User: The surface in question is a mostly helical patch on a HEAT repeat domain-containing protein from Aquificota, and the binder covering it is a nanobody.

Target: MDFDDKLILGLKNPITQTRMFVIELIGRRRVEKAVEHLCQLARDSEDTYELVTIFNALHAIGAQGALECMKELADRKNNHILKKHIEQLLG

Starting binder: QVQLVESGGGLVRPGGSLRLSCAASGSSFEVLIMGWYRQAPGKQRELVARIFIDGGTDYADSVKGRFTISRDNAKNAVYLQMNSLKPEDTAVYYCNAFVFRDDFAVYWGQGTQVTVSS

Backbone model:
Amino acid sequence: MDFDDKLILGLKNPITQTRMFVIELIGRRRVEKAVEHLCQLARDSEDTYELVTIFNALHAIGAQGALECMKELADRKNNHILKKHIEQLLG
Amino acid sequence: QVQLVESGGGLVRPGGSLRLSCAASGSSFEVLIMGWYRQAPGKQRELVARIFIDGGTDYADSVKGRFTISRDNAKNAVYLQMNSLKPEDTAVYYCNAFVFRDDFAVYWGQGTQVTVSS
Repeated sequence: MDFDDKLILGLKNPITQTRMFVIELIGRRRVEKAVEHLCQLARDSEDTYELVTIFNALHAIGAQGALECMKELADRKNNHILKKHIEQLLG
Repeated sequence: QVQLVESGGGLVRPGGSLRLSCAASGSSFEVLIMGWYRQAPGKQRELVARIFIDGGTDYADSVKGRFTISRDNAKNAVYLQMNSLKPEDTAVYYCNAFVFRDDFAVYWGQGTQVTVSS
């Protein structure tokens, strides 16, 4: 199991602060194989700070699947802070 | 199991300098991110600077050009050089580390007071 696989497992960590750092490091390392895992976490989350953190990571990865996920979830979440944030990222 | 030990805080006049140090002690862990947060009375804790294991850095806009973060991987230590200090920099400064051993974990230091006053 490589380090990026360990990061992906870390997305399930119950401690929110730990999970935020995992998400940030996934984005910084541009872990493309994490995109679908990040998207699923975002679908299940109602935490605005977590959603913003996930979108920053997806944007940093920049793969087509990441961009599609961000646009889909921005429309679905009905969260004005998140929508404003994604407009600034894609801007 | 990981302990963060901070030092270097104190009282300084505006325009002065301080150097904060923080070392992570314990056994068999890898430090992925280390950094400094600060909290002034009545305010929320905010990021000041952080450094990643690959050497990349993030700085708060209010400290760019004045503060420099660095790390010593062999010692698991992080340093914050604070130049051109302003009264607005007065706060308790907390060391923070994101580590891996068997799982990911976040640790905080106890904080060190920095006071910038005439």

How do the two meet?

Model: The target presents hydrophobic residues, including F3, L7, F21, V22 and L25, alongside polar Q17 and T18 and charged K6, E24 and R28. The binder's CDR3 loop lies over much of this patch, CDR1 touches F3, F21 and L25, and CDR2 meets E24 and R28. Numbering is sequential along each chain, with no antibody scheme. All structures and effects on binding here are a model's predictions, not measurements.

User: With F to L at position 52, does the binder hold the target as well as before?

Model: No, it is predicted to hold less well. Leucine still touches the target's R28, but that arginine's salt bridge moves from binder D54 to D58, and it ends up near the binder's like-charged R50. The flat ring may help position R28. The starting binder remains the working design.

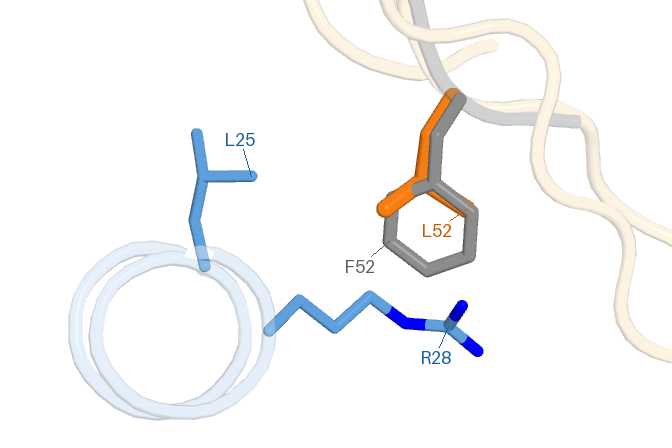
F to L at position 52 near target L25 and R28, with the old side chain gray, the new one orange and target residues blue. Each close-up shows one of several predicted models, with close polar atoms joined by dashes; the description keeps to bonds found in a majority of the models.

User: Is binding preserved, improved or reduced by F to V at position 52?

Model: Reduced, in the prediction. Valine also keeps contact with the target's R28 and brings the same rearrangement of charges. A smaller aliphatic side chain seems a poor substitute for the ring, so F52 stays.

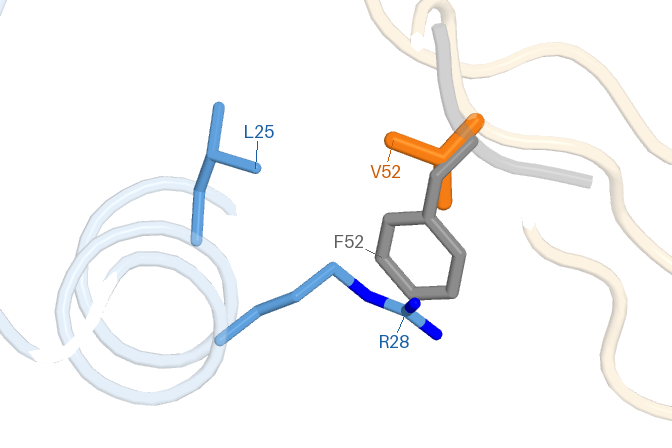
F to V at position 52, with target L25 and R28.

User: Suppose V to Y at position 106 is introduced. What happens to binding?

Model: It would probably weaken. This CDR3 valine rests against the target's Q17, T18 and F21. Tyrosine keeps Q17 and F21 but loses T18, and the binder's framework W108 loses its hydrogen bond to Q17. The larger side chain may crowd this corner, and it is not kept.

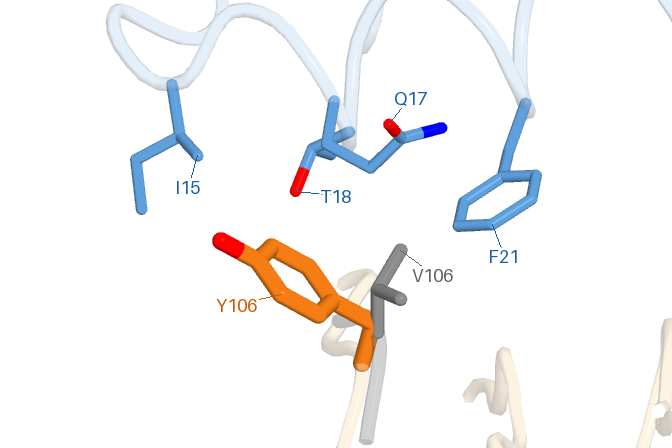
V to Y at position 106, with target I15, Q17, T18 and F21.

User: How does D to E at position 103 affect recognition of the target?

Model: Predicted recognition looks essentially the same. The CDR3 aspartate only grazes the target's N13, and glutamate finds no lasting partner, so there seems little to lose. The working design is unchanged.

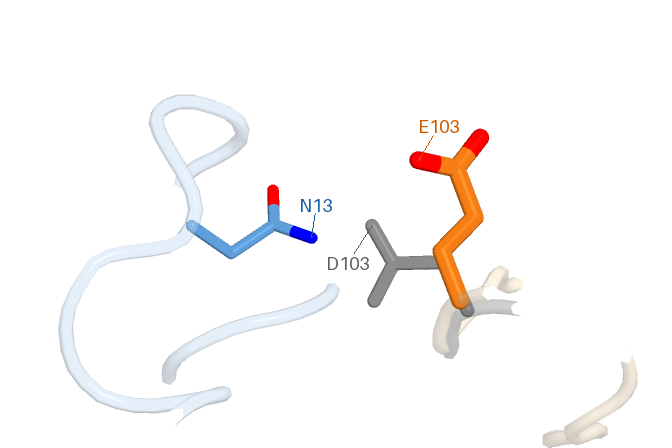
D to E at position 103, with target N13.

User: Where does F to Y at position 104 belong: stronger binder, weaker binder or no change?

Model: Weaker binder, as modelled. The CDR3 phenylalanine nestles among the target's F3, K6, L7, G10 and V22. Tyrosine hydrogen bonds to the backbone of K6 and L7 but loses F3. Burying a hydroxyl in this largely hydrophobic site may cost more than those bonds repay. F104 stays.

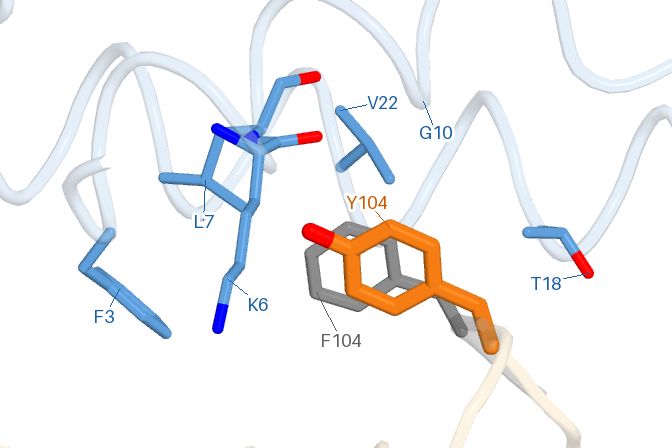
F to Y at position 104, with target F3, K6, L7, G10, T18 and V22.

User: Does the binder hold on as well with F to L at position 100?

Model: Yes, and it is predicted to hold even better. The phenylalanine in CDR3 lies against the target's K6, whereas leucine meets F3, plausibly a better hydrophobic partner. This mutant becomes the working design.

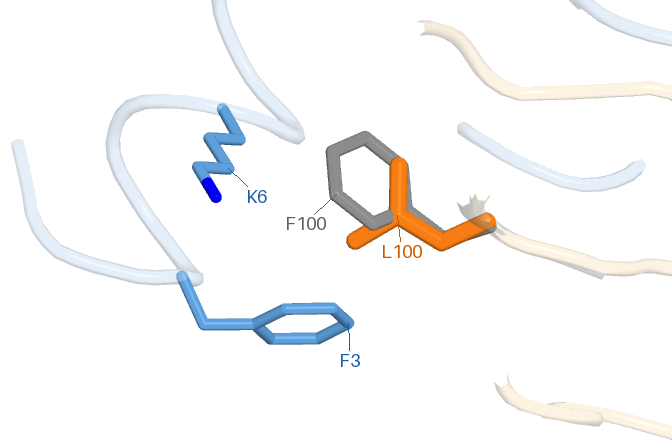
F to L at position 100, with target F3 and K6.

User: Does F to Q at position 52 preserve, improve or reduce binding?

Model: It greatly reduces predicted binding. In the working design, F52 touches the target's L25 as well as R28, and glutamine keeps only R28. A flexible polar side chain presumably cannot replace the ring's broad surface. The edit is dropped.

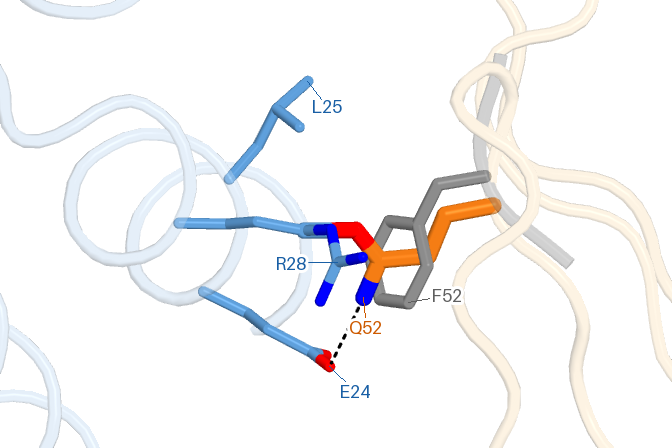
F to Q at position 52, with target E24, L25 and R28.

User: What happens if F to Q at position 104 comes together with A to Y at position 105?

Model: Binding would probably weaken sharply. Beforehand, F104 fills its hydrophobic site and A105 just brushes the target's T18. The mutant cannot be placed reliably on the target, so its contacts are unknown. Losing the ring is a plausible cause, but the added bulk at 105 could also matter. Neither edit is kept.

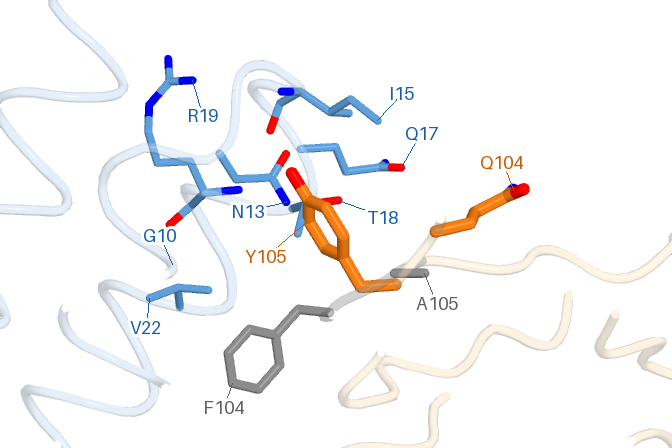
F to Q at position 104 and A to Y at position 105, overlaid on the earlier pose, with target G10, N13, I15, Q17, T18, R19 and V22.

User: What does R to M at position 101 do to recognition?

Model: Essentially nothing, according to the model. Although the position is in CDR3, neither side chain makes sustained contact with the target, which likely explains why removing the charge matters so little. R101 stays.

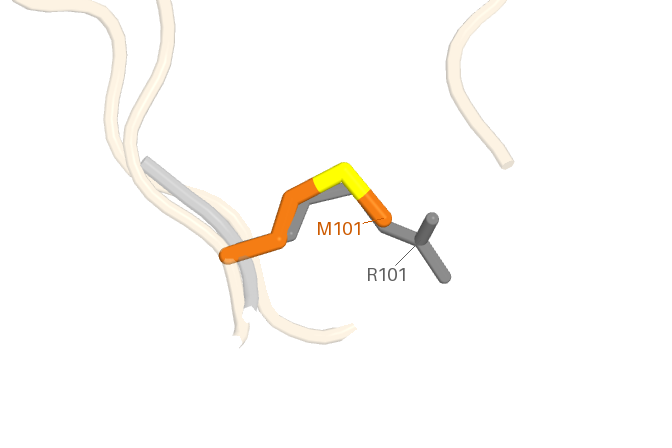
R to M at position 101, with no target residue near enough to draw.

User: Is R to K at position 50 a stronger binder, a weaker binder or no change?

Model: A stronger binder, by prediction. Both side chains form a salt bridge from CDR2 to the target's E24. Lysine's smaller charged tip may fit better, but the contacts do not explain the gain: binder D58 now sits near the like-charged E24, while F98 loses the target's V22 and V106 loses T18. The working design now carries K50 and L100.

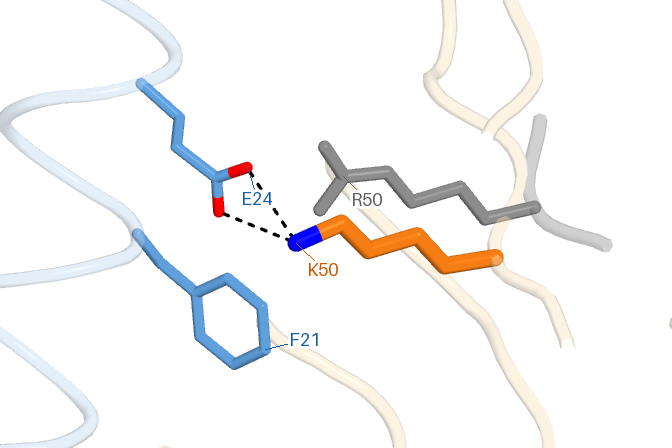
R to K at position 50, with target F21 and E24.

User: With K to F at position 50, does it still hold on as well?

Model: No, the predicted hold is far weaker. Phenylalanine reaches the target's F21 but gives up the salt bridge to E24. Hydrophobic contact apparently cannot make up for leaving that acid without its partner. K50 stays.

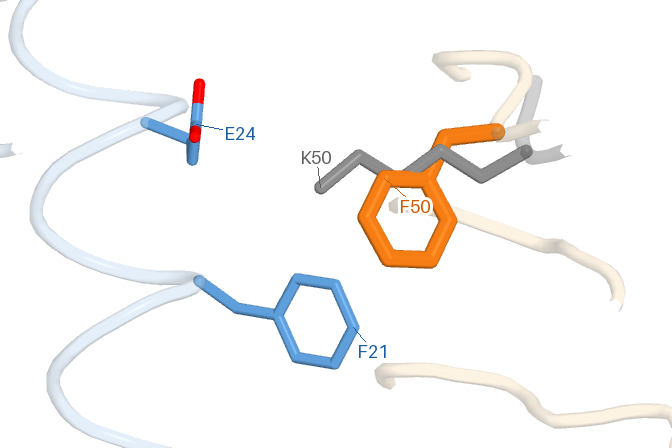
K to F at position 50, with target F21 and E24.

User: Is binding preserved, improved or reduced by D to K at position 54 plus F to Y at position 104?

Model: Much reduced, in the model. Binder D54 pairs with the target's R28, while lysine carries the same charge as R28 and makes no stable contact. Y104 hydrogen bonds to the target's L7 backbone, but both it and binder L100 lose F3. Tyrosine alone is unfavorable in the earlier mutant, so the blame cannot go entirely to the charge reversal. Both edits are dropped.

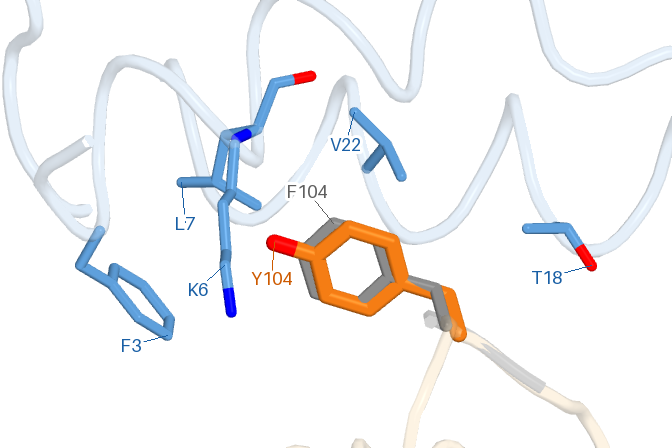
F to Y at position 104, with target F3, K6, L7, T18 and V22.

User: Suppose the edit is F to V at position 104. What then?

Model: Binding would likely be far weaker. Valine is hydrophobic, but it touches only the target's T18, giving up the ring's contacts with F3, K6, L7 and V22. This suggests the site needs size and reach as well as a nonpolar side chain. F104 stays.

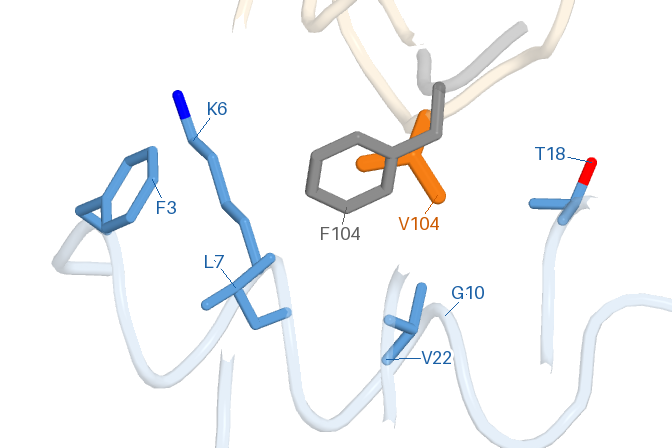
F to V at position 104, with target F3, K6, L7, G10, T18 and V22.

User: How is recognition affected by F to Y at position 52?

Model: It is expected to stay about the same. Phenylalanine now lies against the target's E24, L25 and R28. Tyrosine keeps L25 and R28 and hydrogen bonds to E24, for no clear gain. Alongside leucine, valine and glutamine, this points to the aromatic ring as the useful feature. The working design keeps F52.

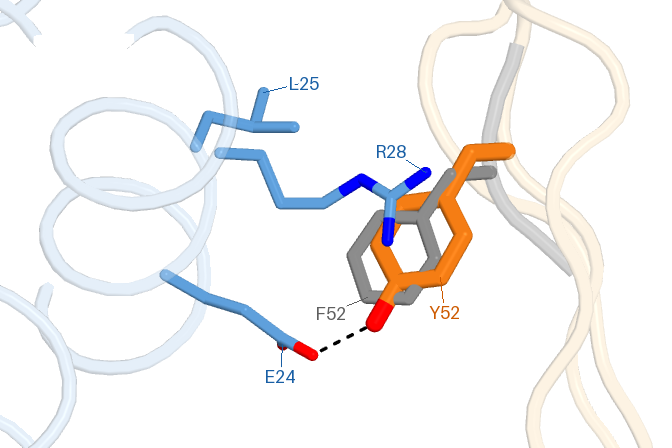
F to Y at position 52, with target E24, L25 and R28.

User: Which bin suits K to N at position 50: stronger, weaker or no change?

Model: Weaker, by a wide predicted margin. Short, neutral asparagine loses the salt bridge to the target's E24 and only skims F21. Since polar and hydrophobic replacements both fare badly, the positive charge seems to be what counts. K50 stays.

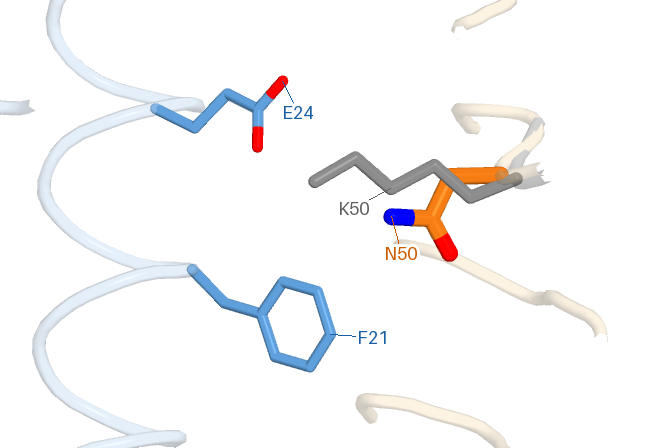
K to N at position 50, with target F21 and E24.

User: Does the L to N edit at position 32 leave the hold as good as before?

Model: No, the modelled hold is weaker. Both CDR1 side chains touch the target's F3 and L25, so the difference probably lies in chemistry: neither of those side chains can hydrogen bond with an amide. L32 stays.

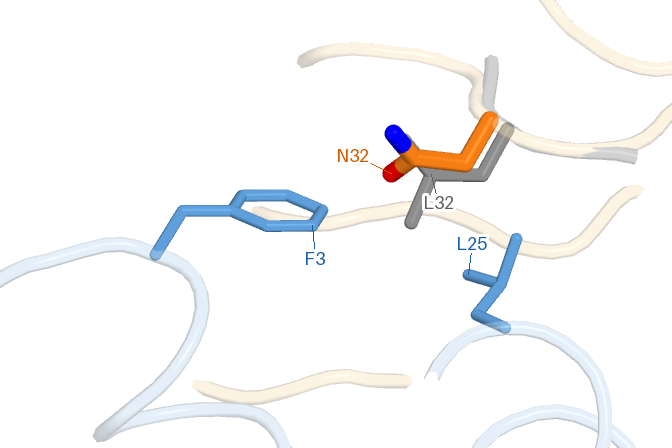
L to N at position 32, with target F3 and L25.

User: Is binding preserved, improved or reduced after F to R at position 98?

Model: Predicted binding is severely reduced. This CDR3 ring spans the target's T18, F21 and L25, and arginine retains only F21. It likely leaves a charge unpaired in the hydrophobic middle of the interface, and a new hydrogen bond from binder D103 to target N13 does not compensate. F98 stays.

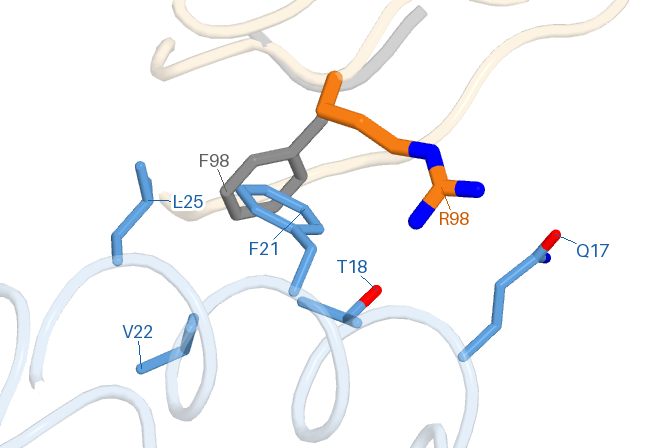
F to R at position 98, with target Q17, T18, F21, V22 and L25.

User: Suppose N to F at position 96 and V to I at position 106 are introduced together. What happens?

Model: Binding would likely improve. In CDR3, N96 hardly reaches the target's F21, whereas phenylalanine sits against it. Isoleucine keeps valine's contacts with Q17 and F21. Elsewhere, the binder's framework Y37 gains a hydrogen bond to Q17, K50 reaches F21 and F98 regains V22, though F104 loses F3. Fuller burial of F21 may explain the gain, but neither edit can be credited alone. Both join the working design.

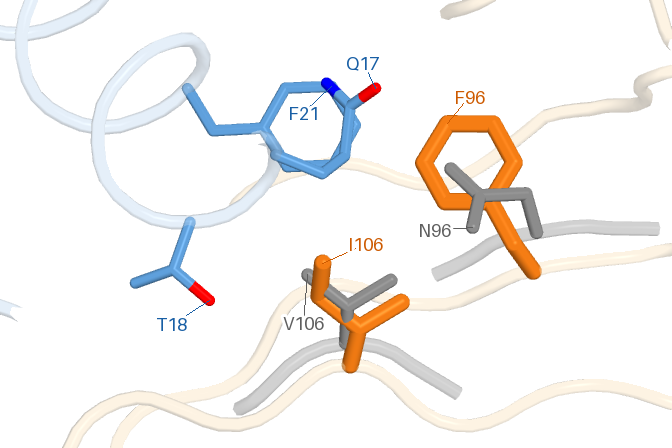
N to F at position 96 and V to I at position 106, with target Q17, T18 and F21.

User: Which design is best overall?

Model: That last mutant, which carries K50, F96, L100 and I106. It is predicted to bind far better than the starting binder, with a confidently modelled interface.

Final binder: QVQLVESGGGLVRPGGSLRLSCAASGSSFEVLIMGWYRQAPGKQRELVAKIFIDGGTDYADSVKGRFTISRDNAKNAVYLQMNSLKPEDTAVYYCFAFVLRDDFAIYWGQGTQVTVSS

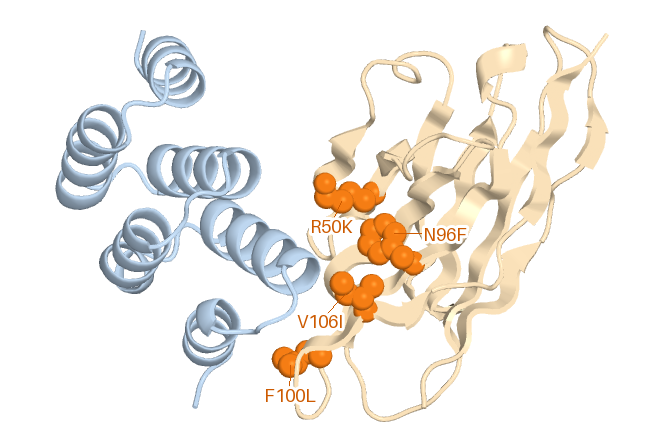
The final complex, with the target pale blue, the binder pale orange and the side chains that differ from the start as orange spheres.

User: What does this target want from a binder?

Model: The predictions favor hydrophobic cover for its helical patch, with matched charges at the edge. On the binder, that means phenylalanine at 104 against the target's K6, L7, G10 and V22, phenylalanine at 98 across T18, F21, V22 and L25, and leucines at 32 and 100 against F3. F96 and I106 are favored as a pair around the target's F21.

In CDR2, they favor a positive residue at 50 for the target's E24, preferably lysine, and phenylalanine or tyrosine at 52 beside L25 and R28. D54 pairs with R28 and seems worth keeping, though it is never edited alone. The edits at 101 and 103 make little difference.

The predictions argue against neutralizing position 50, removing the ring at 52, shrinking 104 or adding a hydroxyl there, and placing asparagine at 32, arginine at 98 or tyrosine at 106. An extra hydrogen bond is no guarantee of better predicted binding on this surface.